# Side-chain chemistry at the interface between a minibinder and a DUF6950 protein

A surface that mixes exposed aromatic and aliphatic side chains with charged groups and open backbone poses a chemical problem: a binder must cover the nonpolar parts without stranding the polar ones away from water. The site considered here, on a DUF6950 family protein from an unclassified Rhizobium, is such a surface. All structures and outcomes below are computed, and none comes from an assay.

Target sequence: MILEEFLEAHHRFRFGGIGGNDCMTFAAAWVKEATGVDVIAHLRGSYSDAVGADIVIQRHGGLIAITDNLLSAHGFQRTRKPCDGDVGIVRIPADLAFGGEAVKEIAAVRWGPLWCGLTPKGGVVRKRMEWVAAWRIAA

Starting minibinder, 72 residues: MVDELMEFLRSILKSGKFTFSELMKILVSFYREFKKQMKEKNPGISDEEIDKVFGEKLDDDLLQQLFDNYNQ

Folding the sequences together gives this model.
Amino acid sequence: MILEEFLEAHHRFRFGGIGGNDCMTFAAAWVKEATGVDVIAHLRGSYSDAVGADIVIQRHGGLIAITDNLLSAHGFQRTRKPCDGDVGIVRIPADLAFGGEAVKEIAAVRWGPLWCGLTPKGGVVRKRMEWVAAWRIAA
Amino acid sequence: MVDELMEFLRSILKSGKFTFSELMKILVSFYREFKKQMKEKNPGISDEEIDKVFGEKLDDDLLQQLFDNYNQ
């Protein structure tokens, strides 16, 4: 499946990434489609709500740390020059989705000029330079 | 005429409410046409340069229109 077909597909939000995806498993779903490797297979279904997701994330040291552990375990390396199909951690203003000044991190997929991610309220996009960590997927 | 494409995108986003899938289909189609026009006007331009220009033209008003579609 090519990146644009993946992004255009229906993406049902489900914490834990069974029968859908969440803000963490969405990027892993793309990696699975691009490479055949499900880097988060062992965590799917291990949590089913936001509290459970946060416990898993914090147990692994935060979203950047858990993402790095999952991707590096399968040979995907950090990059300073992300390109199409790469995974990145982006910050979204909570106000854009939740009304407030808090900032949330999500895992997103780079497509052209944008980072594309999935939230409980639907999709979110950030500009190409608005990332805090990135990994080369290189299909 | 990439500025005209951006204005057309703006008008489409004002015209209705779209799911994430529908919005990505619209964005993918517009990006493909944007890239085509950029390459016609600037032979040899890289995809990275095109993405930079597209991002500059995707201003805060357009980003807000995209989020308004999700929240309406």

The binder's second helix lies against the target's Glu4, Leu7, Glu8 and Trp111, its third helix meets target Pro113, and its C-terminal loop reaches target Lys127 and Leu96. Every substitution is in the binder and is made on the running best, initially the starting design.

## 1. Leu27Ser/Phe54Tyr/Leu58Val

Leu27 rests against target Trp111, Phe54 against Pro113, and Leu58 against Leu114, with a backbone hydrogen bond to Lys127. Model output for this design points to greatly impaired binding. No reliable complex emerges. Serine and valine plausibly remove nonpolar cover, but the three effects cannot be separated.

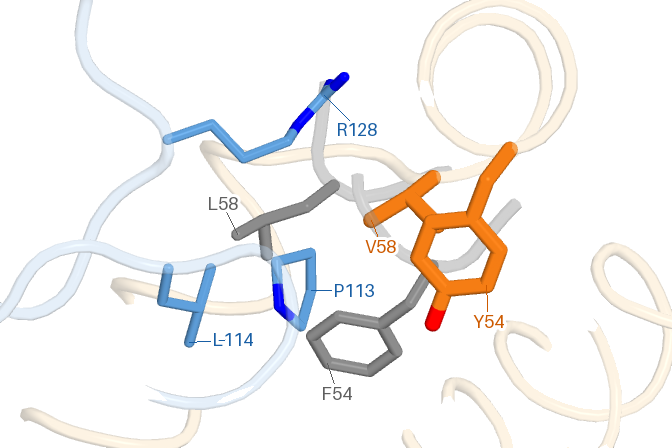
Leu58Val and Phe54Tyr near target Pro113, Leu114 and Arg128, with old side chains gray, new ones orange and target residues blue. Throughout, dashed lines are the polar contacts of just the one model drawn; the discussion ignores those that don't recur across predictions.

## 2. Arg32Tyr/Glu48Val/Asp51Tyr

Arg32 forms a salt bridge with target Glu4, and Glu48 grazes Arg128. Asp51 contacts target Gly112 and Pro113, near the like-charged Asp84. The change seems to do nothing to predicted binding, and is not kept. Tyr32 meets target Met1 and hydrogen-bonds to Glu4, Tyr51 hydrogen-bonds to Asp84, and Val48 has no lasting contact. Relief of repulsion may offset the lost salt bridge.

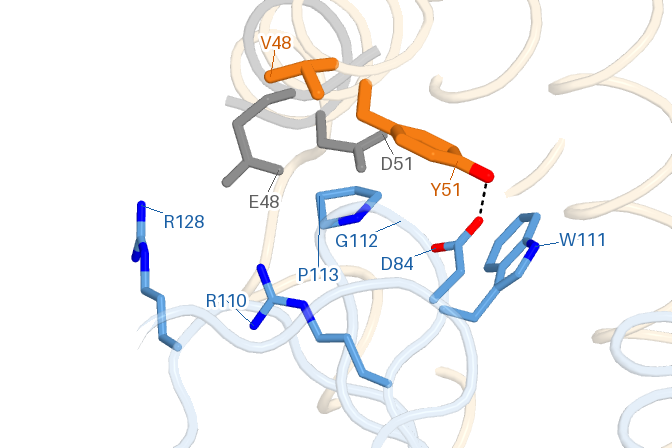
Asp51Tyr and Glu48Val near target Asp84, Gly112, Pro113 and Arg128.

## 3. Phe20Met/Val28Gly/Lys52Arg

Phe20 lies against target His11 and Gly123, and Val28 against Glu4, Glu8 and Trp111, while Lys52 only brushes Arg128. Carrying these substitutions, the binder is predicted to be weaker than the running best. Its placement is uncertain. Glycine removes a contacting side chain and tends to destabilize helices, though losing the ring at 20 may also matter.

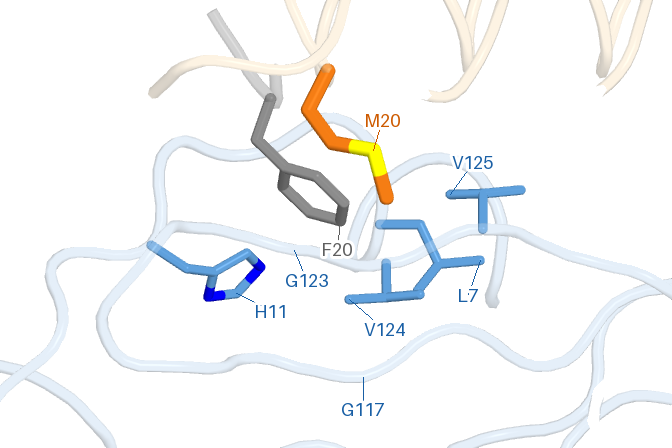
Phe20Met near target Leu7, His11 and Gly123.

## 4. Lys25Asp/Leu27Val/Asp51Asn

Lys25 touches target Glu8, Leu27 touches Trp111, and Asp51 sits by Gly112 and Pro113. By the model's reckoning, this variant is a weaker binder than the running best. It has no dependable binding geometry. Aspartate would bring like charge toward target Glu8, and valine may fit Trp111 poorly, outweighing any benefit from neutralizing position 51.

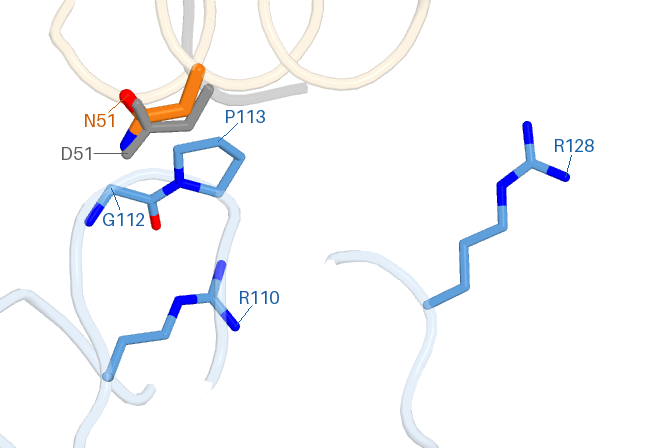
Asp51Asn near target Gly112, Pro113 and Arg128.

## 5. Phe20Ile/Tyr31Trp/Phe54Asn

Three aromatic residues change: Phe20 by target His11 and Gly123, Tyr31 over Trp111, Gly112 and Pro113, and Phe54 on Pro113. Model output indicates severely impaired binding. The binder cannot be placed with confidence. Aromatic faces stack well on proline, so asparagine at 54 is a reasonable suspect, although neither companion is cleared.

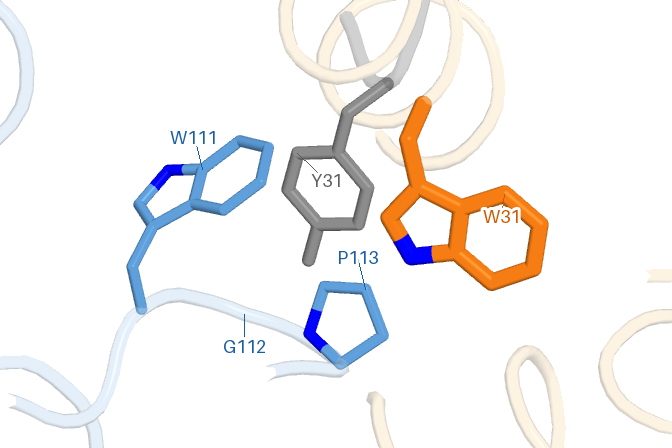
Tyr31Trp, laid onto the earlier design's pose, near target Trp111, Gly112 and Pro113.

## 6. Met24Val/Arg32Tyr/Glu48Trp

Met24 spans target Leu7, Glu8 and Trp111, Arg32 pairs with Glu4, and Glu48 skims Arg128. The change seems to hurt predicted binding. No trustworthy complex results. Since Tyr32 is tolerated in design 2, suspicion falls on the bulky Trp48 or on Val24, which lacks methionine's flexible reach.

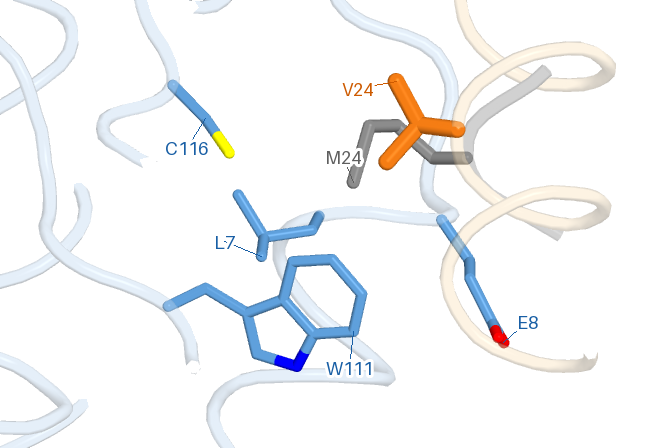
Met24Val, laid onto the earlier design's pose, near target Leu7, Glu8 and Trp111.

## 7. Phe20Leu/Leu58Met/Leu63Ile

Phe20 contacts target His11 and Gly123, Leu58 contacts Leu114 and Lys127, and Leu63 also lies along Lys127. With these substitutions, the binder is probably weaker than the running best in the model. Its position is unresolved. All three new residues are hydrophobic, suggesting that shape matters as well as nonpolar character.

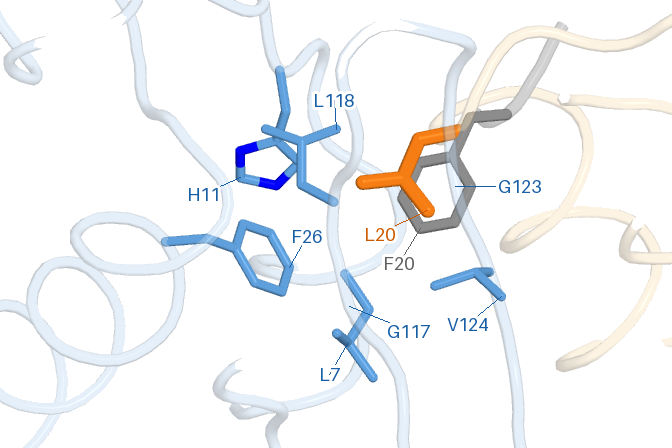
Phe20Leu near target Leu7, His11, Phe26 and Gly123.

## 8. Leu58Phe

Leu58 leans on target Leu114 and hydrogen-bonds through its backbone to Lys127. By the model's reckoning, Leu58Phe binds about as well as the running best, which stays. Phe58 preserves both interactions, and binder Met24 gains contact with target Cys116. There appears to be room for a ring here, but little reward.

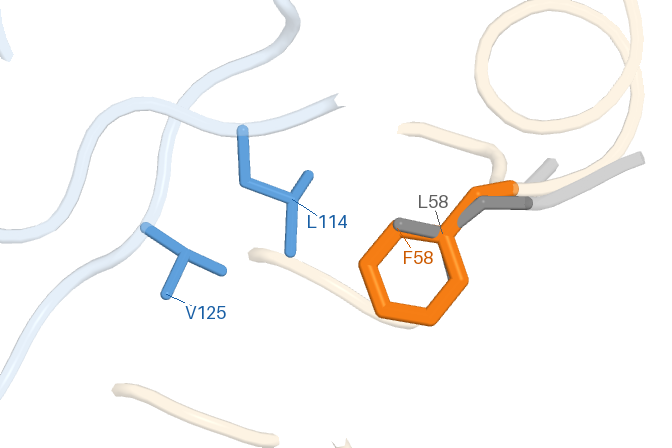
Leu58Phe near target Leu114 and Val125.

## 9. Phe20Tyr/Glu48Asp/Lys52Ala

Phe20 sits against target His11 and Gly123, while Glu48 and Lys52 hardly reach Arg128. Model output shows essentially unaltered binding, and the design is set aside. Tyr20 retains the ring's contacts, Asp48 forms a salt bridge with target Arg128, and Ala52 remains marginal. The new ion pair may add little because it competes with water.

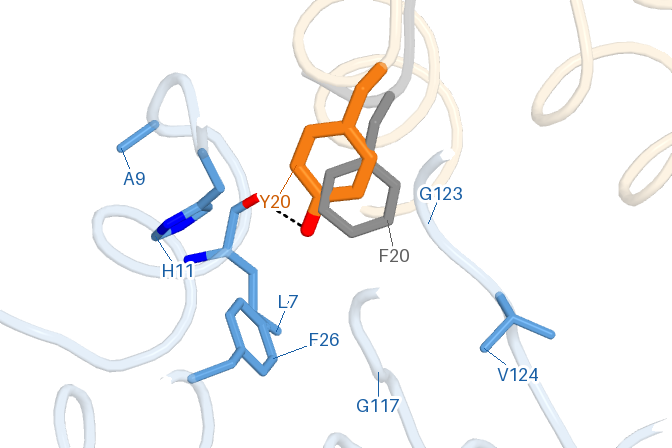
Phe20Tyr near target Leu7, His11, Phe26 and Gly123.

## 10. Asp59Thr/Phe67Tyr/Gln72Asp

In the binder's C-terminal loop, Asp59 grazes target Lys127, Phe67 rests on Leu96, and Gln72 has no persistent partner. The change seems to help predicted binding, and this design becomes the running best.

Tyr67 contacts target Val124 as well as Leu96, while Thr59 and Asp72 remain peripheral. Binder Asp60 gains a salt bridge to target Lys127, although Gly55 loses its hydrogen bond there. Binder Leu63 reaches target Val125, and Met24 reaches Cys116. A better-seated loop may explain the gain, but no substitution is isolated.

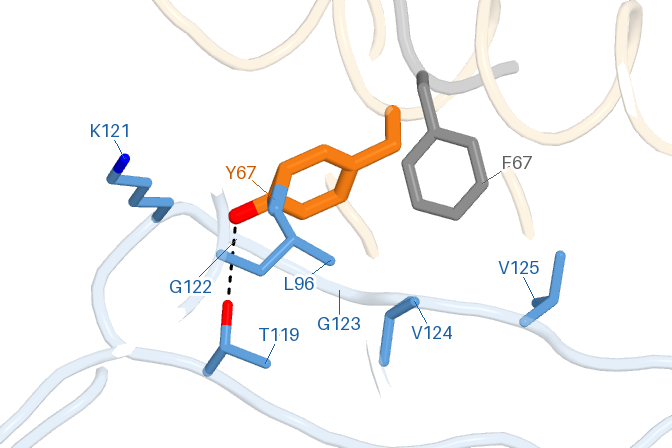
Phe67Tyr near target Leu96, Gly123, Val124 and Val125.

## 11. Leu27Ile

Leu27, in the second helix, lies against target Trp111. Carrying Leu27Ile, the binder is predicted to be weaker than the running best. Ile27 still touches the indole, but binder Met24 loses target Trp111 and Val28 loses Glu8. Branching nearer the backbone probably disturbs the helix's fit. Leucine's shape therefore seems important, consistent with the losses involving serine and valine.

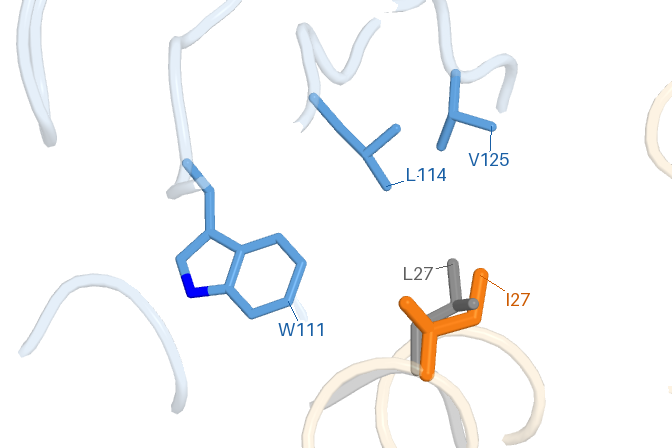
Leu27Ile near target Trp111, Leu114 and Val125.

## 12. Phe20Gln/Met24Gly/Arg32Tyr

Phe20 now contacts target His11, Phe26 and Gly123, and Met24 contacts Leu7, Glu8, Trp111 and Cys116. Arg32 still pairs with target Glu4. By the model's reckoning, this variant is far weaker than the running best. No credible complex forms, plausibly because two large nonpolar side chains vanish from one helical face.

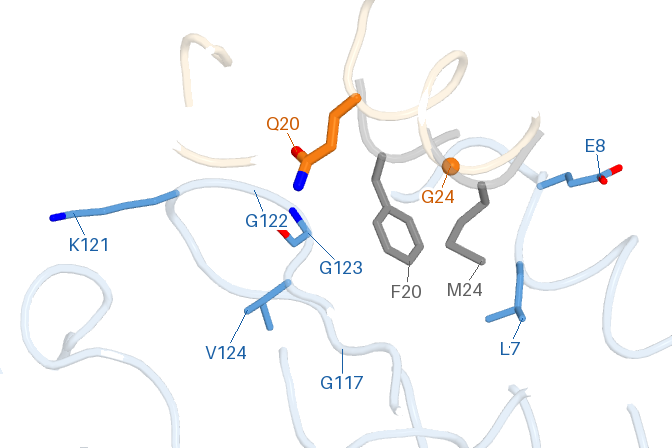
Phe20Gln and Met24Gly, laid onto the earlier design's pose, near target Leu7, Glu8 and Gly123.

## 13. Phe20Tyr/Lys52Asp/Phe54Trp

Phe20 meets target His11, Phe26 and Gly123, Lys52 now lies against Arg128, and Phe54 covers Pro113. Model output points to strongly impaired binding. Tyr20 keeps only target Gly123, Asp52 forms a salt bridge with Arg128, and Trp54 stays on Pro113, which binder Tyr31 loses. Because Tyr20 is tolerated in design 9, crowding by Trp54 is a plausible but unproven cause.

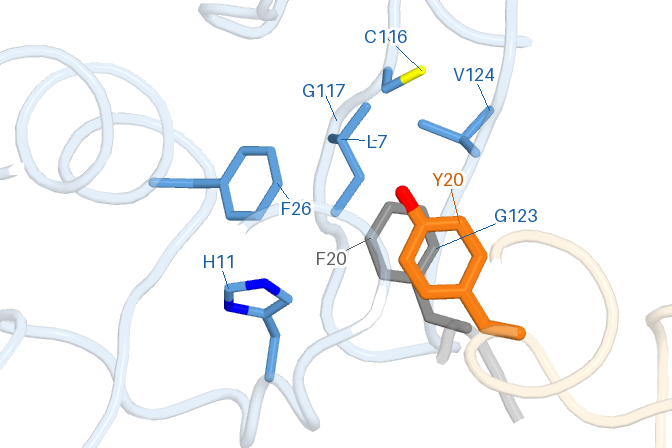
Phe20Tyr near target His11, Phe26 and Gly123.

## 14. Met24Tyr/Lys52Met/Asn71Tyr

Met24 fills the space between target Leu7, Glu8, Trp111 and Cys116. Lys52 touches target Arg128, and Asn71 brushes Lys121. The change seems to hurt predicted binding badly. Tyr24 hydrogen-bonds to the backbone of target Gly117 and Val124 but leaves Trp111 and Glu8, while Met52 and Tyr71 make only glancing contact. Burying a hydroxyl may not repay the loss of methionine's fit.

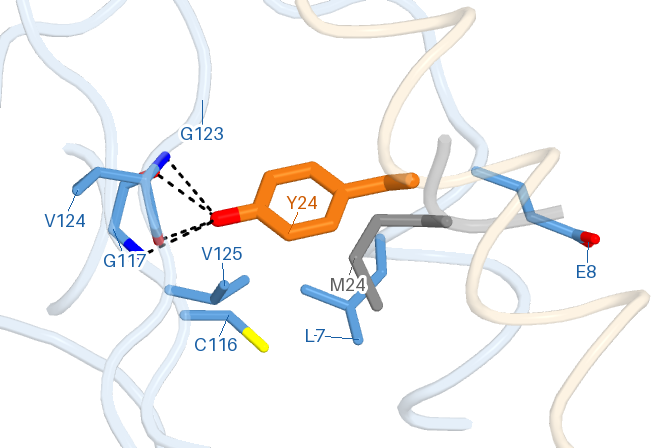
Met24Tyr near target Leu7, Cys116, Gly117 and Val124.

## 15. Asp51Met/Thr59Asp/Leu66Phe

Asp51 contacts target Gly112 and Pro113 close to Asp84, Thr59 skims Lys127, and Leu66 has no stable partner. Carrying these substitutions, which restore the original Asp59, the binder is predicted to be stronger and becomes the running best.

The binder shifts on the target. Met51 covers target Trp111, Gly112 and Pro113, Asp59 grazes Arg128, and Phe66 remains unengaged. Binder Phe20 gains target Gly117, Leu118 and Val125, while Ser21 and Met24 lose Glu8. Exchanging a repelled carboxylate for a flexible nonpolar chain is an attractive explanation. However, Met51 is not tested alone, and designs 2 and 4 remove the same charge without gain.

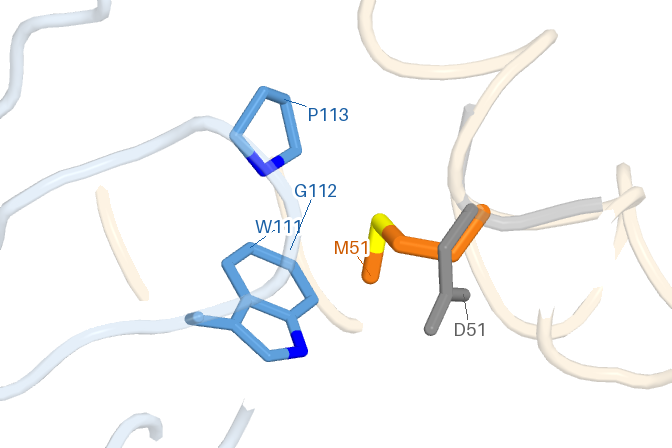
Asp51Met near target Trp111, Gly112 and Pro113, with the old binder laid onto the new pose.

## 16. Ser21Val/Met24Trp/Leu58Asp

Ser21 now hydrogen-bonds to the backbone of target His11, and Met24 contacts Leu7, Trp111, Cys116 and Val125. Leu58 keeps its backbone bond to target Lys127. By the model's reckoning, the variant is much weaker than the running best. Its placement is unreliable. Tryptophan may overfill position 24, though the lost hydroxyl at 21 and new charge at 58 could contribute.

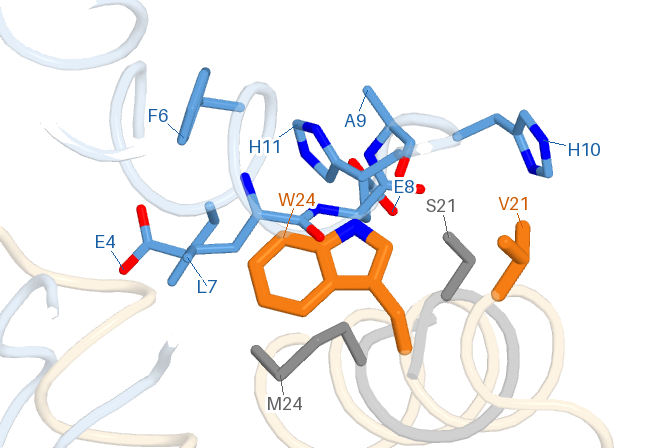
Met24Trp and Ser21Val, laid onto the earlier design's pose, near target Leu7, Glu8 and His11.

## 17. Ser21Tyr

Ser21 hydrogen-bonds to the backbone of target His11. Model output for Ser21Tyr indicates roughly unaltered binding, so serine stays. Tyr21 lies against target Ala9 and His10, and binder Lys25 gains a salt bridge with Glu8, but Phe20 and Met24 shed some target contacts. The gains and losses apparently cancel.

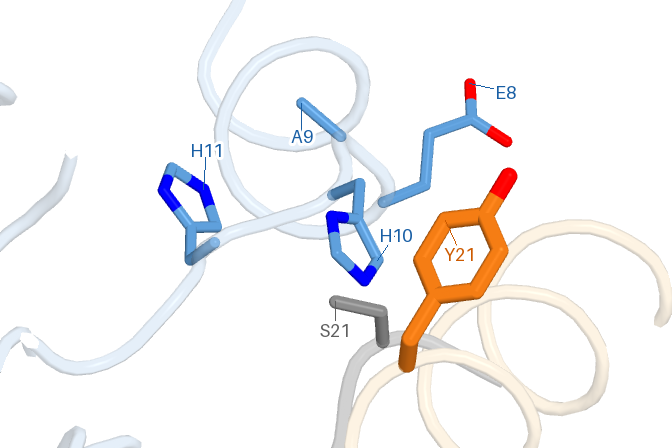
Ser21Tyr near target Glu8, Ala9, His10 and His11.

## 18. Glu56Arg

Glu56, in the third helix, only brushes target Lys127. The Glu56Arg change seems to help predicted binding, and it joins the running best. Arg56 is equally peripheral, so its own contacts do not explain the result. The effect may be indirect: binder Phe66 now meets target Lys121 and Gly122, and Gln65 replaces Gln64 against target Leu96.

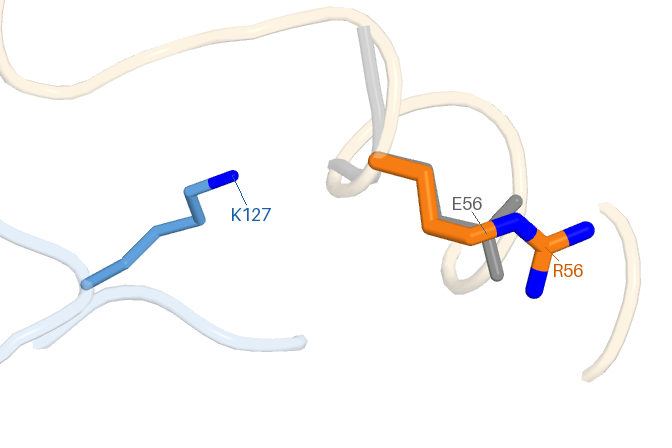
Glu56Arg near target Lys127.

## 19. Arg32Leu/Arg56Glu/Leu58Phe

Arg32 now pairs with target Glu8, Arg56 grazes Lys127, and Leu58 bonds to Lys127 through its backbone. With these substitutions, the binder is probably no different from the running best in the model, and they are not kept. Leu32 touches target Met1, Glu56 stays marginal, and Phe58 adds contact with Leu114. Neither arginine appears indispensable, although the new nonpolar contacts may mask a cost.

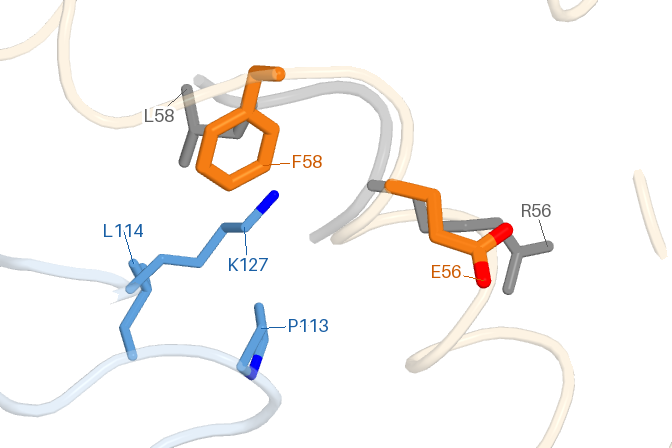
Leu58Phe and Arg56Glu near target Pro113, Leu114 and Lys127.

## The final design and what the target favors

The best overall is design 18, which carries Asp51Met/Glu56Arg/Leu66Phe/Phe67Tyr/Gln72Asp. It is predicted to bind far better than the starting design, through a confidently modelled interface.

Final sequence: MVDELMEFLRSILKSGKFTFSELMKILVSFYREFKKQMKEKNPGISDEEIMKVFGRKLDDDLLQQFYDNYND

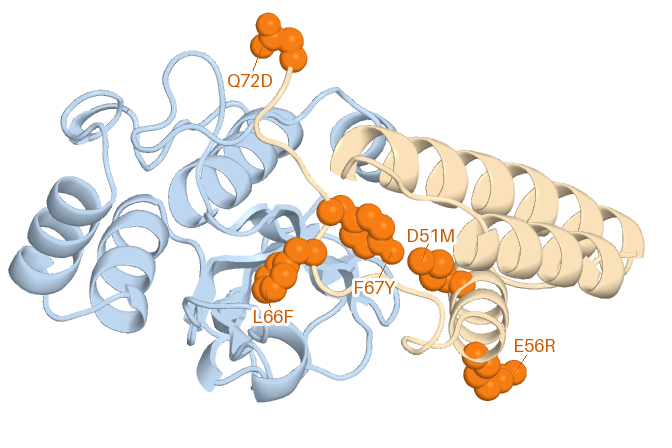
The whole final complex, with the target pale blue, the binder pale orange and side chains that differ from the start as orange spheres.

The predictions favor a closely fitted nonpolar face on the binder's second helix: an aromatic ring at 20 among target His11, Phe26, Leu118 and Val125, methionine at 24 between Leu7 and Trp111, and Leu27, Val28 and Tyr31 around Trp111. On the third helix they favor methionine at 51, over target Trp111 to Pro113, and retaining Phe54. Arg56 helps for unclear reasons.

The favored loop offers the backbone of binder residue 58 to target Lys127, Asp59 and Asp60 to Arg128, and aromatic residues at 66, 67 and 70 to the surface around target Leu96 and Pro120 to Val124. Binder positions 21, 32 and 58 tolerate some variation.

The predictions argue against isoleucine or smaller residues at 27, nonaromatic residues at 20, and replacing Met24 or Phe54, although only Leu27Ile among these is tested alone. They also give little reason to trade nonpolar fit for an extra hydrogen bond or a peripheral salt bridge.